Client: The target is chorismate mutase from Eubacterium: MAKSIEEIRARIDAVDAEMRALFEERLDLVYQVAEYKFTNHGEIFDPKREAEVVKKHTEKLENADYKKYYAEFIHAVMDQSKRVQQAYIDGQDAKKD

The starting minibinder is: SEAEELKELIEESLEEGKYNVALLFARVLFFDYIDDEELYPEAVEYLEIILDKKEKVAKKNGDEEQLKEAKQAIEYFEKAIEEKENQ

The predicted pose of the binder on its target:
């Protein structure tokens, strides 16, 4: 018998739990990047670095058909990261005032 | 080739109206082939087309965050192109 929808959903739930844990770890690292940029006057907007990230990870995809879906995903991740960094830096600047 | 694959991804994303995805791949093409006499002009053309569409769509939708992002990217790439062509 083919896998049931319930079995498929259970496997997706397990994947989502792993993704959630990695999301929290990644966000912790994003805060460290924000602190570094605040201290060193670094720029949040870095299109060259973003291109390097996209290239590195799309090259490692085993299924080339997933590249455009991954690009949507990684864009959202990088966009959220930039917003978190900006909020952090803005909050630090307010404390200095 | 890697360049041809990038161009196919850019064009497919443009056809689907996925301008953020198209932009990501156009950035890869631009930076990886910035010194390539044939591919650099193509990357510049893609960037200009994509960013114009992003700006217009953001304006039409009243999406101030996307408009700000589009204008920031336009300014960045205009400077990068000017610097490259002044070498």
């Amino acid at each position: 018998m083919a896998k049931s929808i319930e079995e498929i959903r259970a496997r997706i739930d397990a994947v989502d739990a792993e993704m959630r844990a990695l999301f929290e770890e990644r966000l912790d690292l994003v805060y460290q990047v924000a602190e570094y940029k605040f201290t060193n006057h670094g720029e949040i907007f870095d299109p060259k670095r973003e291109a390097e990230v996209v290239k590195k990870h799309t090259e490692k995809l085993e299924n080339a058909d997933y590249k455009k879906y991954y690009a949507e995903f990684i864009h959202a991740v990088m966009d959220q990261s930039k917003r978190v960094q900006q909020a952090y830096i803005d909050g630090q600047d307010a404390k200095k005032d | 080739s890697e360049a041809e694959e990038l161009k196919e991804l850019i064009e497919e994303s443009l056809e689907e109206g996925k301008y953020n995805v198209a932009l990501l791949f156009a950035r890869v093409l631009f930076f990886d082939y910035i010194d390539d006499e044939e591919l650099y002009p193509e990357a510049v053309e893609y960037l200009e087309i994509i960013l114009d569409k992003k700006e217009k769509v953001a304006k039409k939708n009243g999406d101030e965050e996307q408009l700000k992002e589009a204008k920031q990217a336009i300014e960045y790439f205009e400077k990068a192109i000017e610097e490259k062509e002044n070498q």

Consultant: All structures and changes in binding discussed here are computed predictions, not measurements.

Client: Can E12S/E16K/F25N be regarded as beneficial for engaging the target?

Consultant: No, it is predicted to be detrimental. These substitutions remove two acids from binder helix 1 and an aromatic ring from helix 2. Neither design has a dependable pose, so contacts cannot explain the loss. The starting design remains the reference, our best so far.

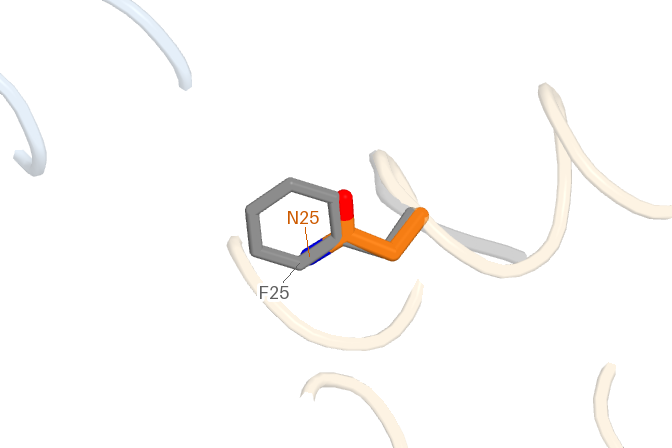
F25N, with the old binder overlaid on the new pose: old side chain gray, new one orange, and no target residue (blue in close-ups) near enough to draw. Throughout, dashed lines are the polar contacts of just the one model drawn; the discussion ignores those that don't recur across predictions.

Client: Suppose E5R/K18R/L24I were present. Would this become a poorer binder?

Consultant: Yes, a poorer one, by prediction. Helix 1 has a charge reversed, while the loop and helix 2 changes are conservative. Placement stays uncertain, leaving the cause open.

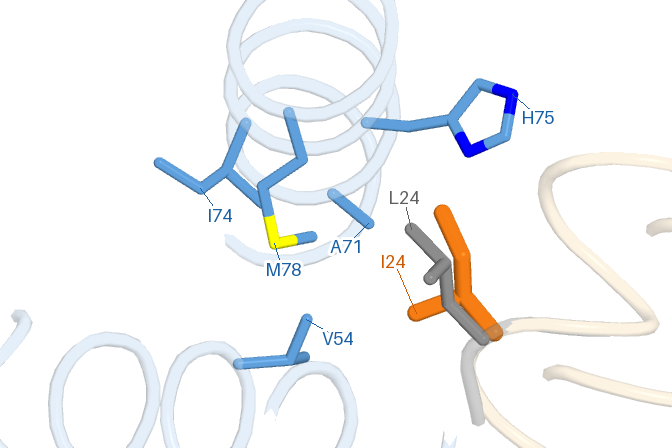
L24I with target Val54, Ala71, Ile74, His75 and Met78.

Client: How does N20Q/L24H affect the thermodynamic favourability of binding?

Consultant: It is predicted to go down. Helix 2 gets a longer amide and a polar ring, but there is still no reliable pose to interpret.

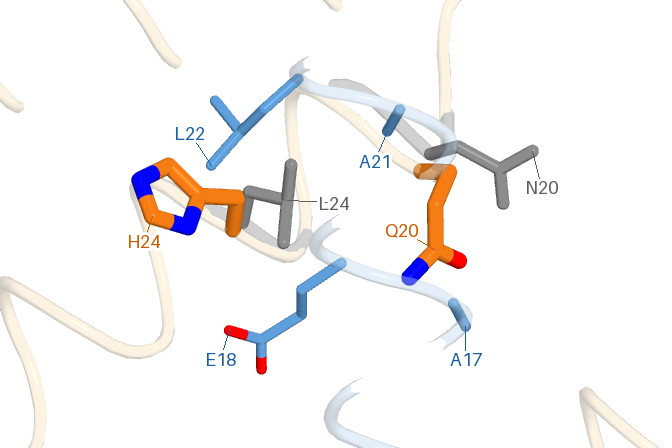
N20Q/L24H, with the old binder overlaid on the new pose, beside target Ala17, Glu18, Ala21 and Leu22.

Client: What is your best estimate: does E2Y/L24S/D32E strengthen, weaken or preserve binding?

Consultant: Strengthens it greatly, by this estimate, and this becomes the reference. A defined pose emerges: binder Tyr2, in helix 1, lies against target Lys55 and Glu59, while in helix 2 Ser24 meets target Val54 and Glu32 meets target Lys55. A broad ring, a smaller side chain and a longer acid could each improve the fit, but they arrive together.

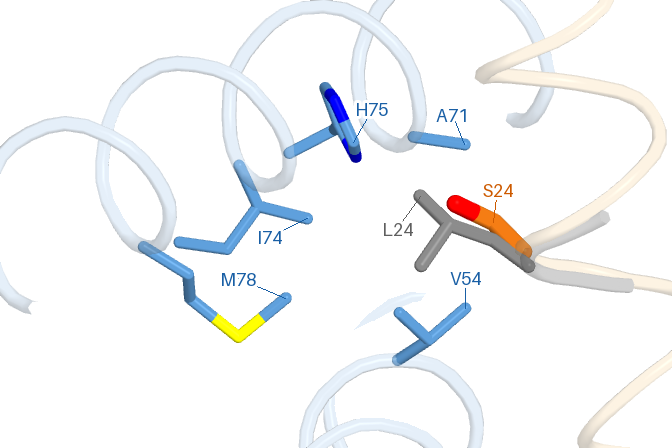
L24S with target Val54, Ala71, Ile74, His75 and Met78.

Client: Can E12R/A73G be considered beneficial?

Consultant: No, the prediction is that it is detrimental. Binder Glu12 forms a salt bridge with target Lys68, whereas arginine, sharing lysine's charge, finds no lasting partner. Binder Leu9 and Glu65 also lose contacts. Gly73 grazes target Phe45 as alanine does, though glycine may destabilise binder helix 4.

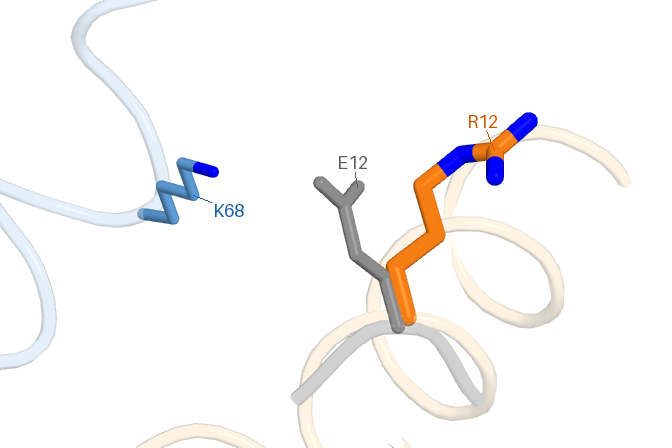
E12R with target Lys68.

Client: With S13F/S24H, would the binder be poorer?

Consultant: Yes, it is expected to be poorer. Binder Ser13 only brushes target Lys68, while Phe13 covers Lys68, Ala71 and Glu72. Binder His24 keeps target Val54, adds Met78 and hydrogen-bonds to His75. However, binder Asn20 loses its own bond to that histidine, Leu9 leaves target Lys68, and binder Glu16 nears the like-charged target Glu72. The added bulk may disturb the fit.

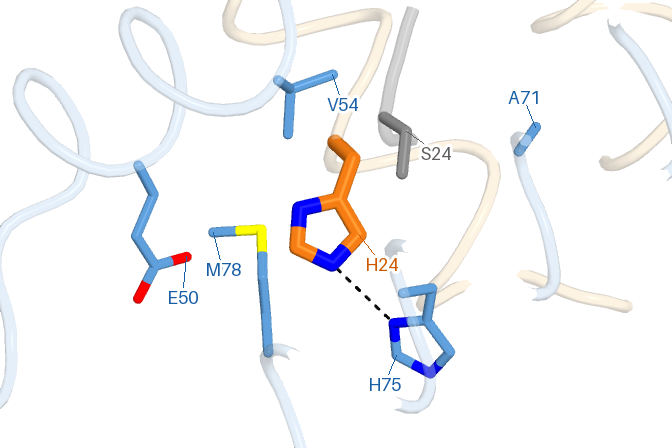
S24H with target Glu50, Val54, Ala71, His75 and Met78.

Client: What happens to the favourability of binding with Y2E/V28D?

Consultant: It falls sharply in the prediction, and the pose becomes unreliable. Binder Tyr2's ring is gone, and Val28, which nestles against target Ala51, Val54 and Lys55, becomes charged. Burying an acid on that largely nonpolar patch is probably costly, though either substitution could be responsible.

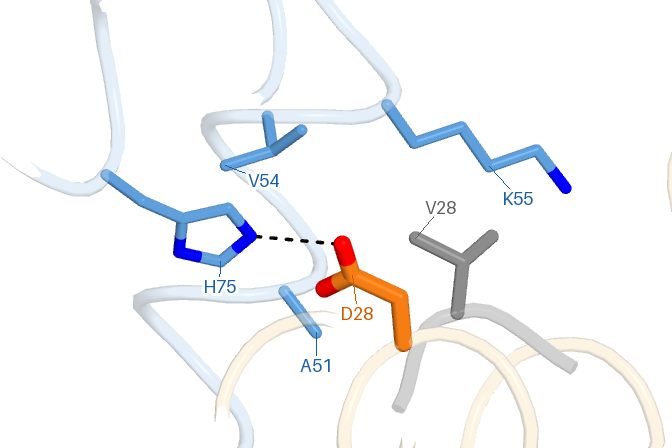
V28D with target Ala51, Val54, Lys55 and His75.

Client: Would you estimate that E16Q/E69D strengthens, weakens or preserves binding?

Consultant: Weakens it, by this estimate. Neutral Gln16 loses binder Glu16's salt bridge to target Lys68, and binder Leu9 slips off that lysine. In helix 4, Asp69 behaves like glutamate, pairing with target Arg83 near the repelling Asp79. That suggests position 16 as the likelier cause.

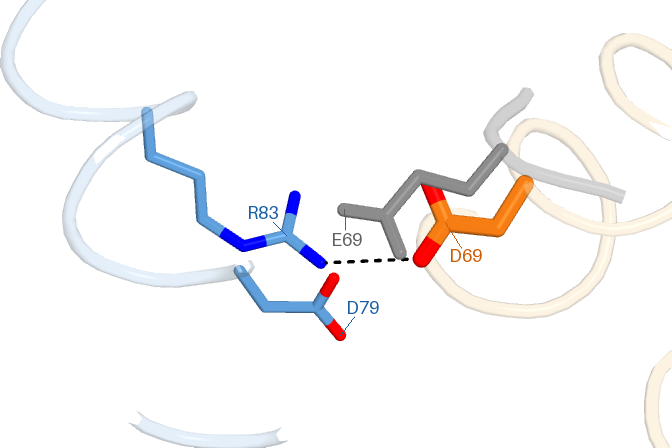
E69D with target Asp79 and Arg83.

Client: Is E12A/F31I/Q66D beneficial for engagement?

Consultant: No, it is predicted to be highly detrimental, with no trustworthy pose. The binder gives up Glu12's bridge to target Lys68 and Phe31's ring against target Pro47, Lys48 and Ala51, which isoleucine may cover poorly. Binder Gln66 only skims target Asp79 and Arg83, but an acid there could be repelled by the former.

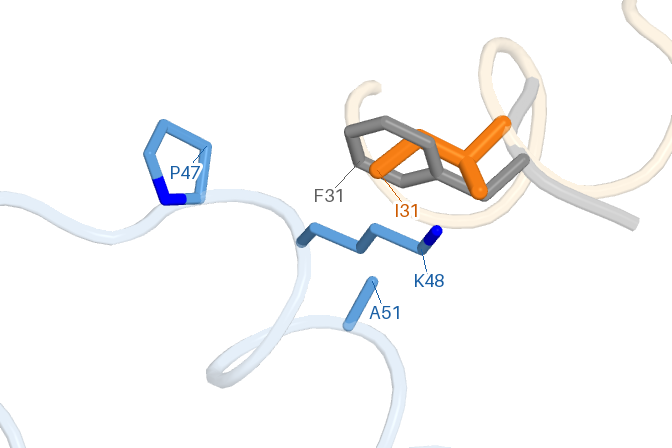
F31I with target Pro47, Lys48 and Ala51.

Client: Suppose N20L/E69K were present. Would binding be poorer?

Consultant: No, it is modelled as about equally good, so the reference stands. Binder Leu20 still touches target His75 without asparagine's hydrogen bond, and binder Ser24 now supplies one. Binder Lys69 swaps partners, attracting target Asp79 and repelling Arg83. These exchanges plausibly cancel.

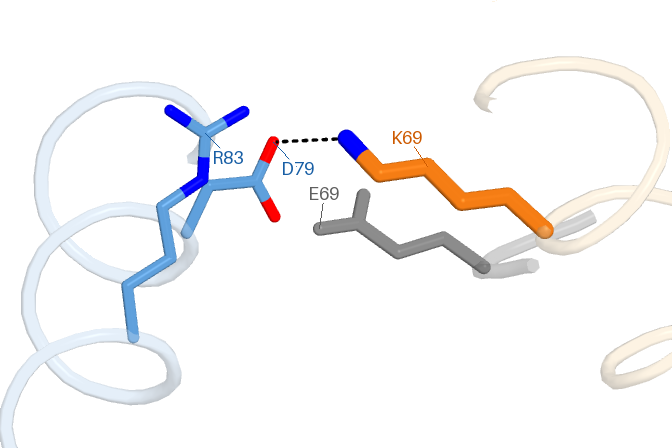
E69K with target Asp79 and Arg83.

Client: How is favourability affected by E16R/V28I?

Consultant: The computed favourability goes down. Binder Arg16 cannot keep the bridge to target Lys68. Ile28 touches the same residues as valine, yet binder Phe25 leaves target Val54 and binder Leu9 leaves Lys68. Lost charge pairing, extra bulk or both may be at work.

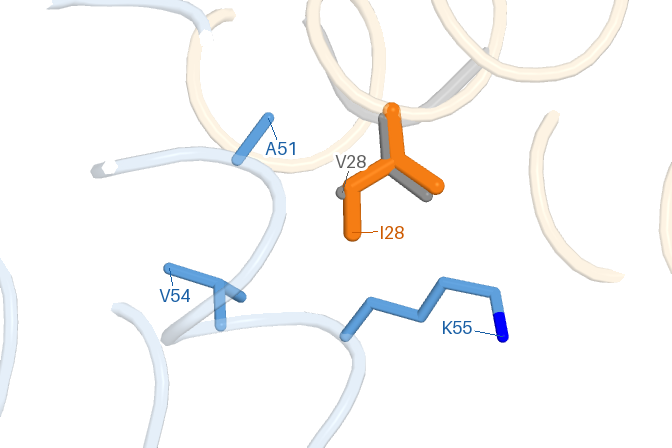
V28I with target Ala51, Val54 and Lys55.

Client: And your estimate for Y2H/E8K/E69Q: stronger, weaker or preserved?

Consultant: Much weaker, by this estimate. Binder His2 loses tyrosine's contact with target Lys55 and scarcely reaches Glu59, which binder Glu32 now approaches unfavourably. Binder Gln69 trades the Arg83 bridge for a hydrogen bond to target Asp79. Position 8 has no steady contact either way. Since round 10 tolerates losing Glu69, I suspect the missing tyrosine.

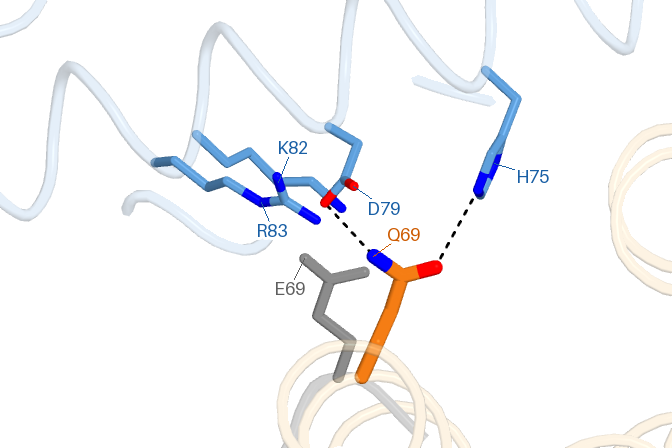
E69Q with target His75, Asp79, Lys82 and Arg83.

Client: Can Y2E/F31D/A73L be regarded as beneficial?

Consultant: No, it is severely detrimental in the prediction, and the pose is no longer dependable. Acids replace binder Tyr2 and Phe31, probably sacrificing two packing surfaces. Binder Leu73 also adds bulk where alanine just reaches target Phe45. Their shares cannot be separated.

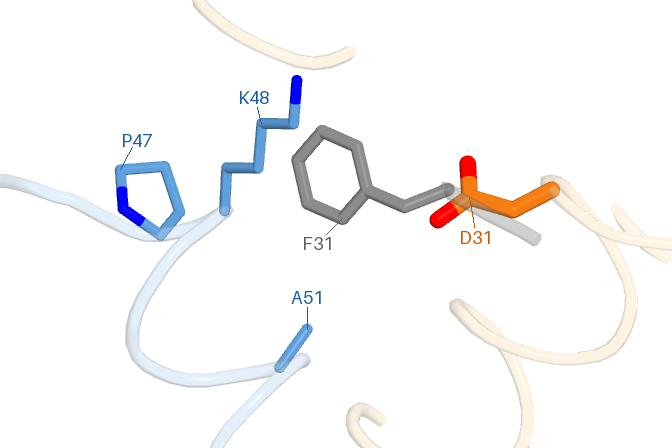
F31D with target Pro47, Lys48 and Ala51.

Client: If the binder carried E5D/L9V, would it be poorer?

Consultant: Yes, far poorer, by prediction, with no settled pose. In the reference, binder Glu5 pairs with target Lys67 and binder Leu9 rests on Lys68. Both replacements are shorter and less suited to a helix, so they may fall short or loosen helix 1.

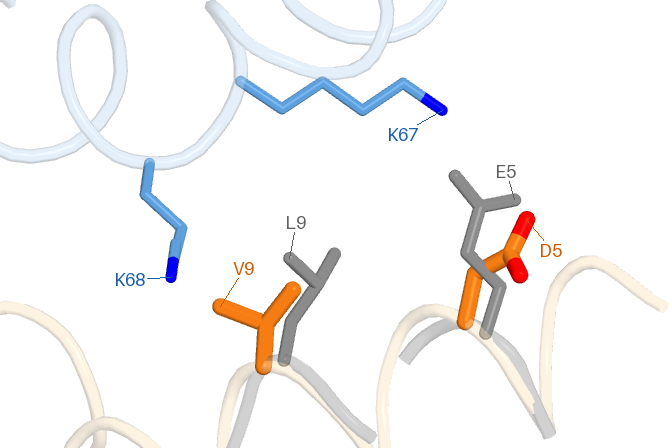
E5D/L9V with target Lys67 and Lys68.

Client: What does E12D/E32D do to the favourability of binding?

Consultant: It is predicted to drop steeply, and the placement turns uncertain. Both charges survive, but each side chain loses a methylene. Binder Glu12 and Glu32 lie along target Lys68 and Lys55 respectively, so reach appears to matter at one or both sites.

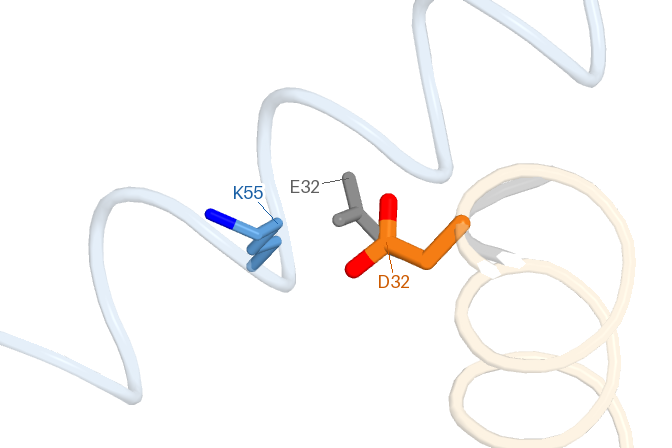
E32D, with the variant overlaid on the earlier pose, beside target Lys55.

Client: Could you estimate whether V21A/R27M strengthens, weakens or preserves binding?

Consultant: Strengthens it greatly, by this estimate, making this the new reference. In helix 2, binder Val21 touches target Lys68 and Glu72, whereas Ala21 sits against Ala71 and Glu72, with a backbone hydrogen bond to the latter. Binder Met27 gives up arginine's packing and salt bridge with target Glu50 and only skims the surface. Binder Lys18 loses its bridge to Glu72 but gains target Tyr69, while binder Leu9 and Glu16 gain packing on Lys67 and Lys68 respectively. Less bulk may let the helices seat closer, though neither substitution is tested alone.

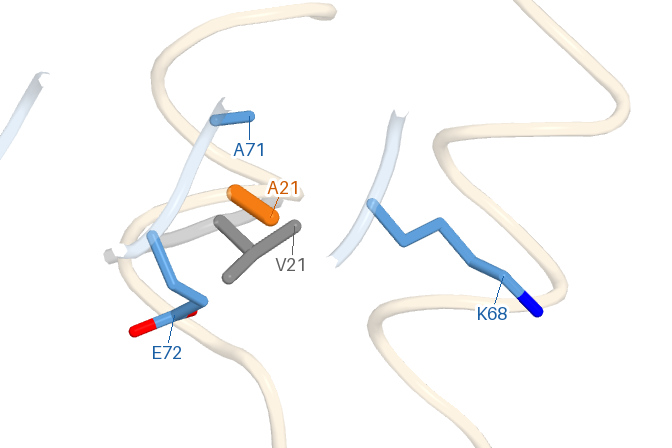
V21A with target Lys68, Ala71 and Glu72.

Client: Is E5D/E12L/F77L beneficial for engaging the target?

Consultant: No, it is predicted to be detrimental. Binder Asp5 loses the bridge to target Lys67, Leu12 loses the one to target Lys68, and Leu77, in helix 4, lacks phenylalanine's contact with target Pro47. Shorter reach and lost charge are plausible causes.

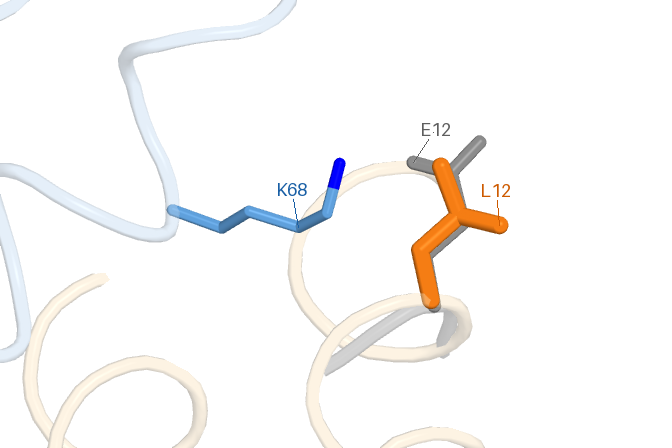
E12L with target Lys68.

Client: Which design is best overall?

Consultant: The round 16 reference, carrying E2Y/V21A/L24S/R27M/D32E. It has a confidently modelled interface and far better predicted binding than the start.

Its sequence is: SYAEELKELIEESLEEGKYNAALSFAMVLFFEYIDDEELYPEAVEYLEIILDKKEKVAKKNGDEEQLKEAKQAIEYFEKAIEEKENQ

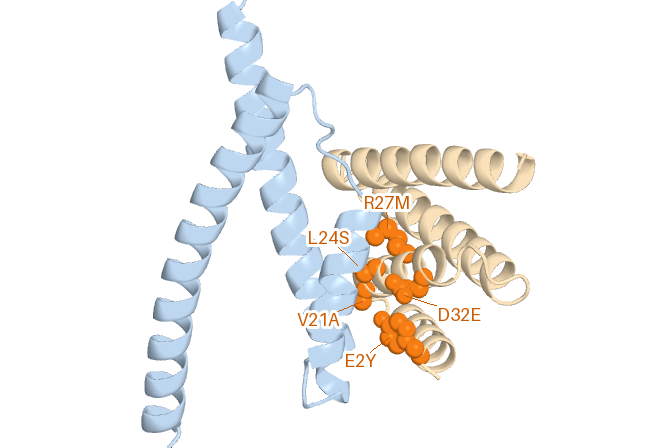
The final complex, with the target pale blue, the binder pale orange and side chains that differ from the start as orange spheres.

Client: What does this target want from a binder?

Consultant: The predictions favor long acids facing its lysines: binder Glu5 for Lys67, Glu12 and Glu16 for Lys68, and Glu32 for Lys55. They favor nonpolar or aromatic packing from binder Tyr2 on target Lys55 and Glu59, Leu9 on Lys67, Phe25 and Val28 around Val54, Phe31 on Pro47 through Ala51, and Tyr76 and Phe77 around Pro47. Small residues suit binder positions 21 and 24, near target Glu72 and Val54. Binder positions 20 and 69 seem more tolerant, and Arg27's salt bridge appears dispensable.

Most of this is inferred from grouped substitutions, but the predictions argue against shortening, neutralising or reversing those lysine-facing acids, putting charge at binder positions 28 or 31, replacing Tyr2, or adding bulk at 13 and 24 merely to make more contacts.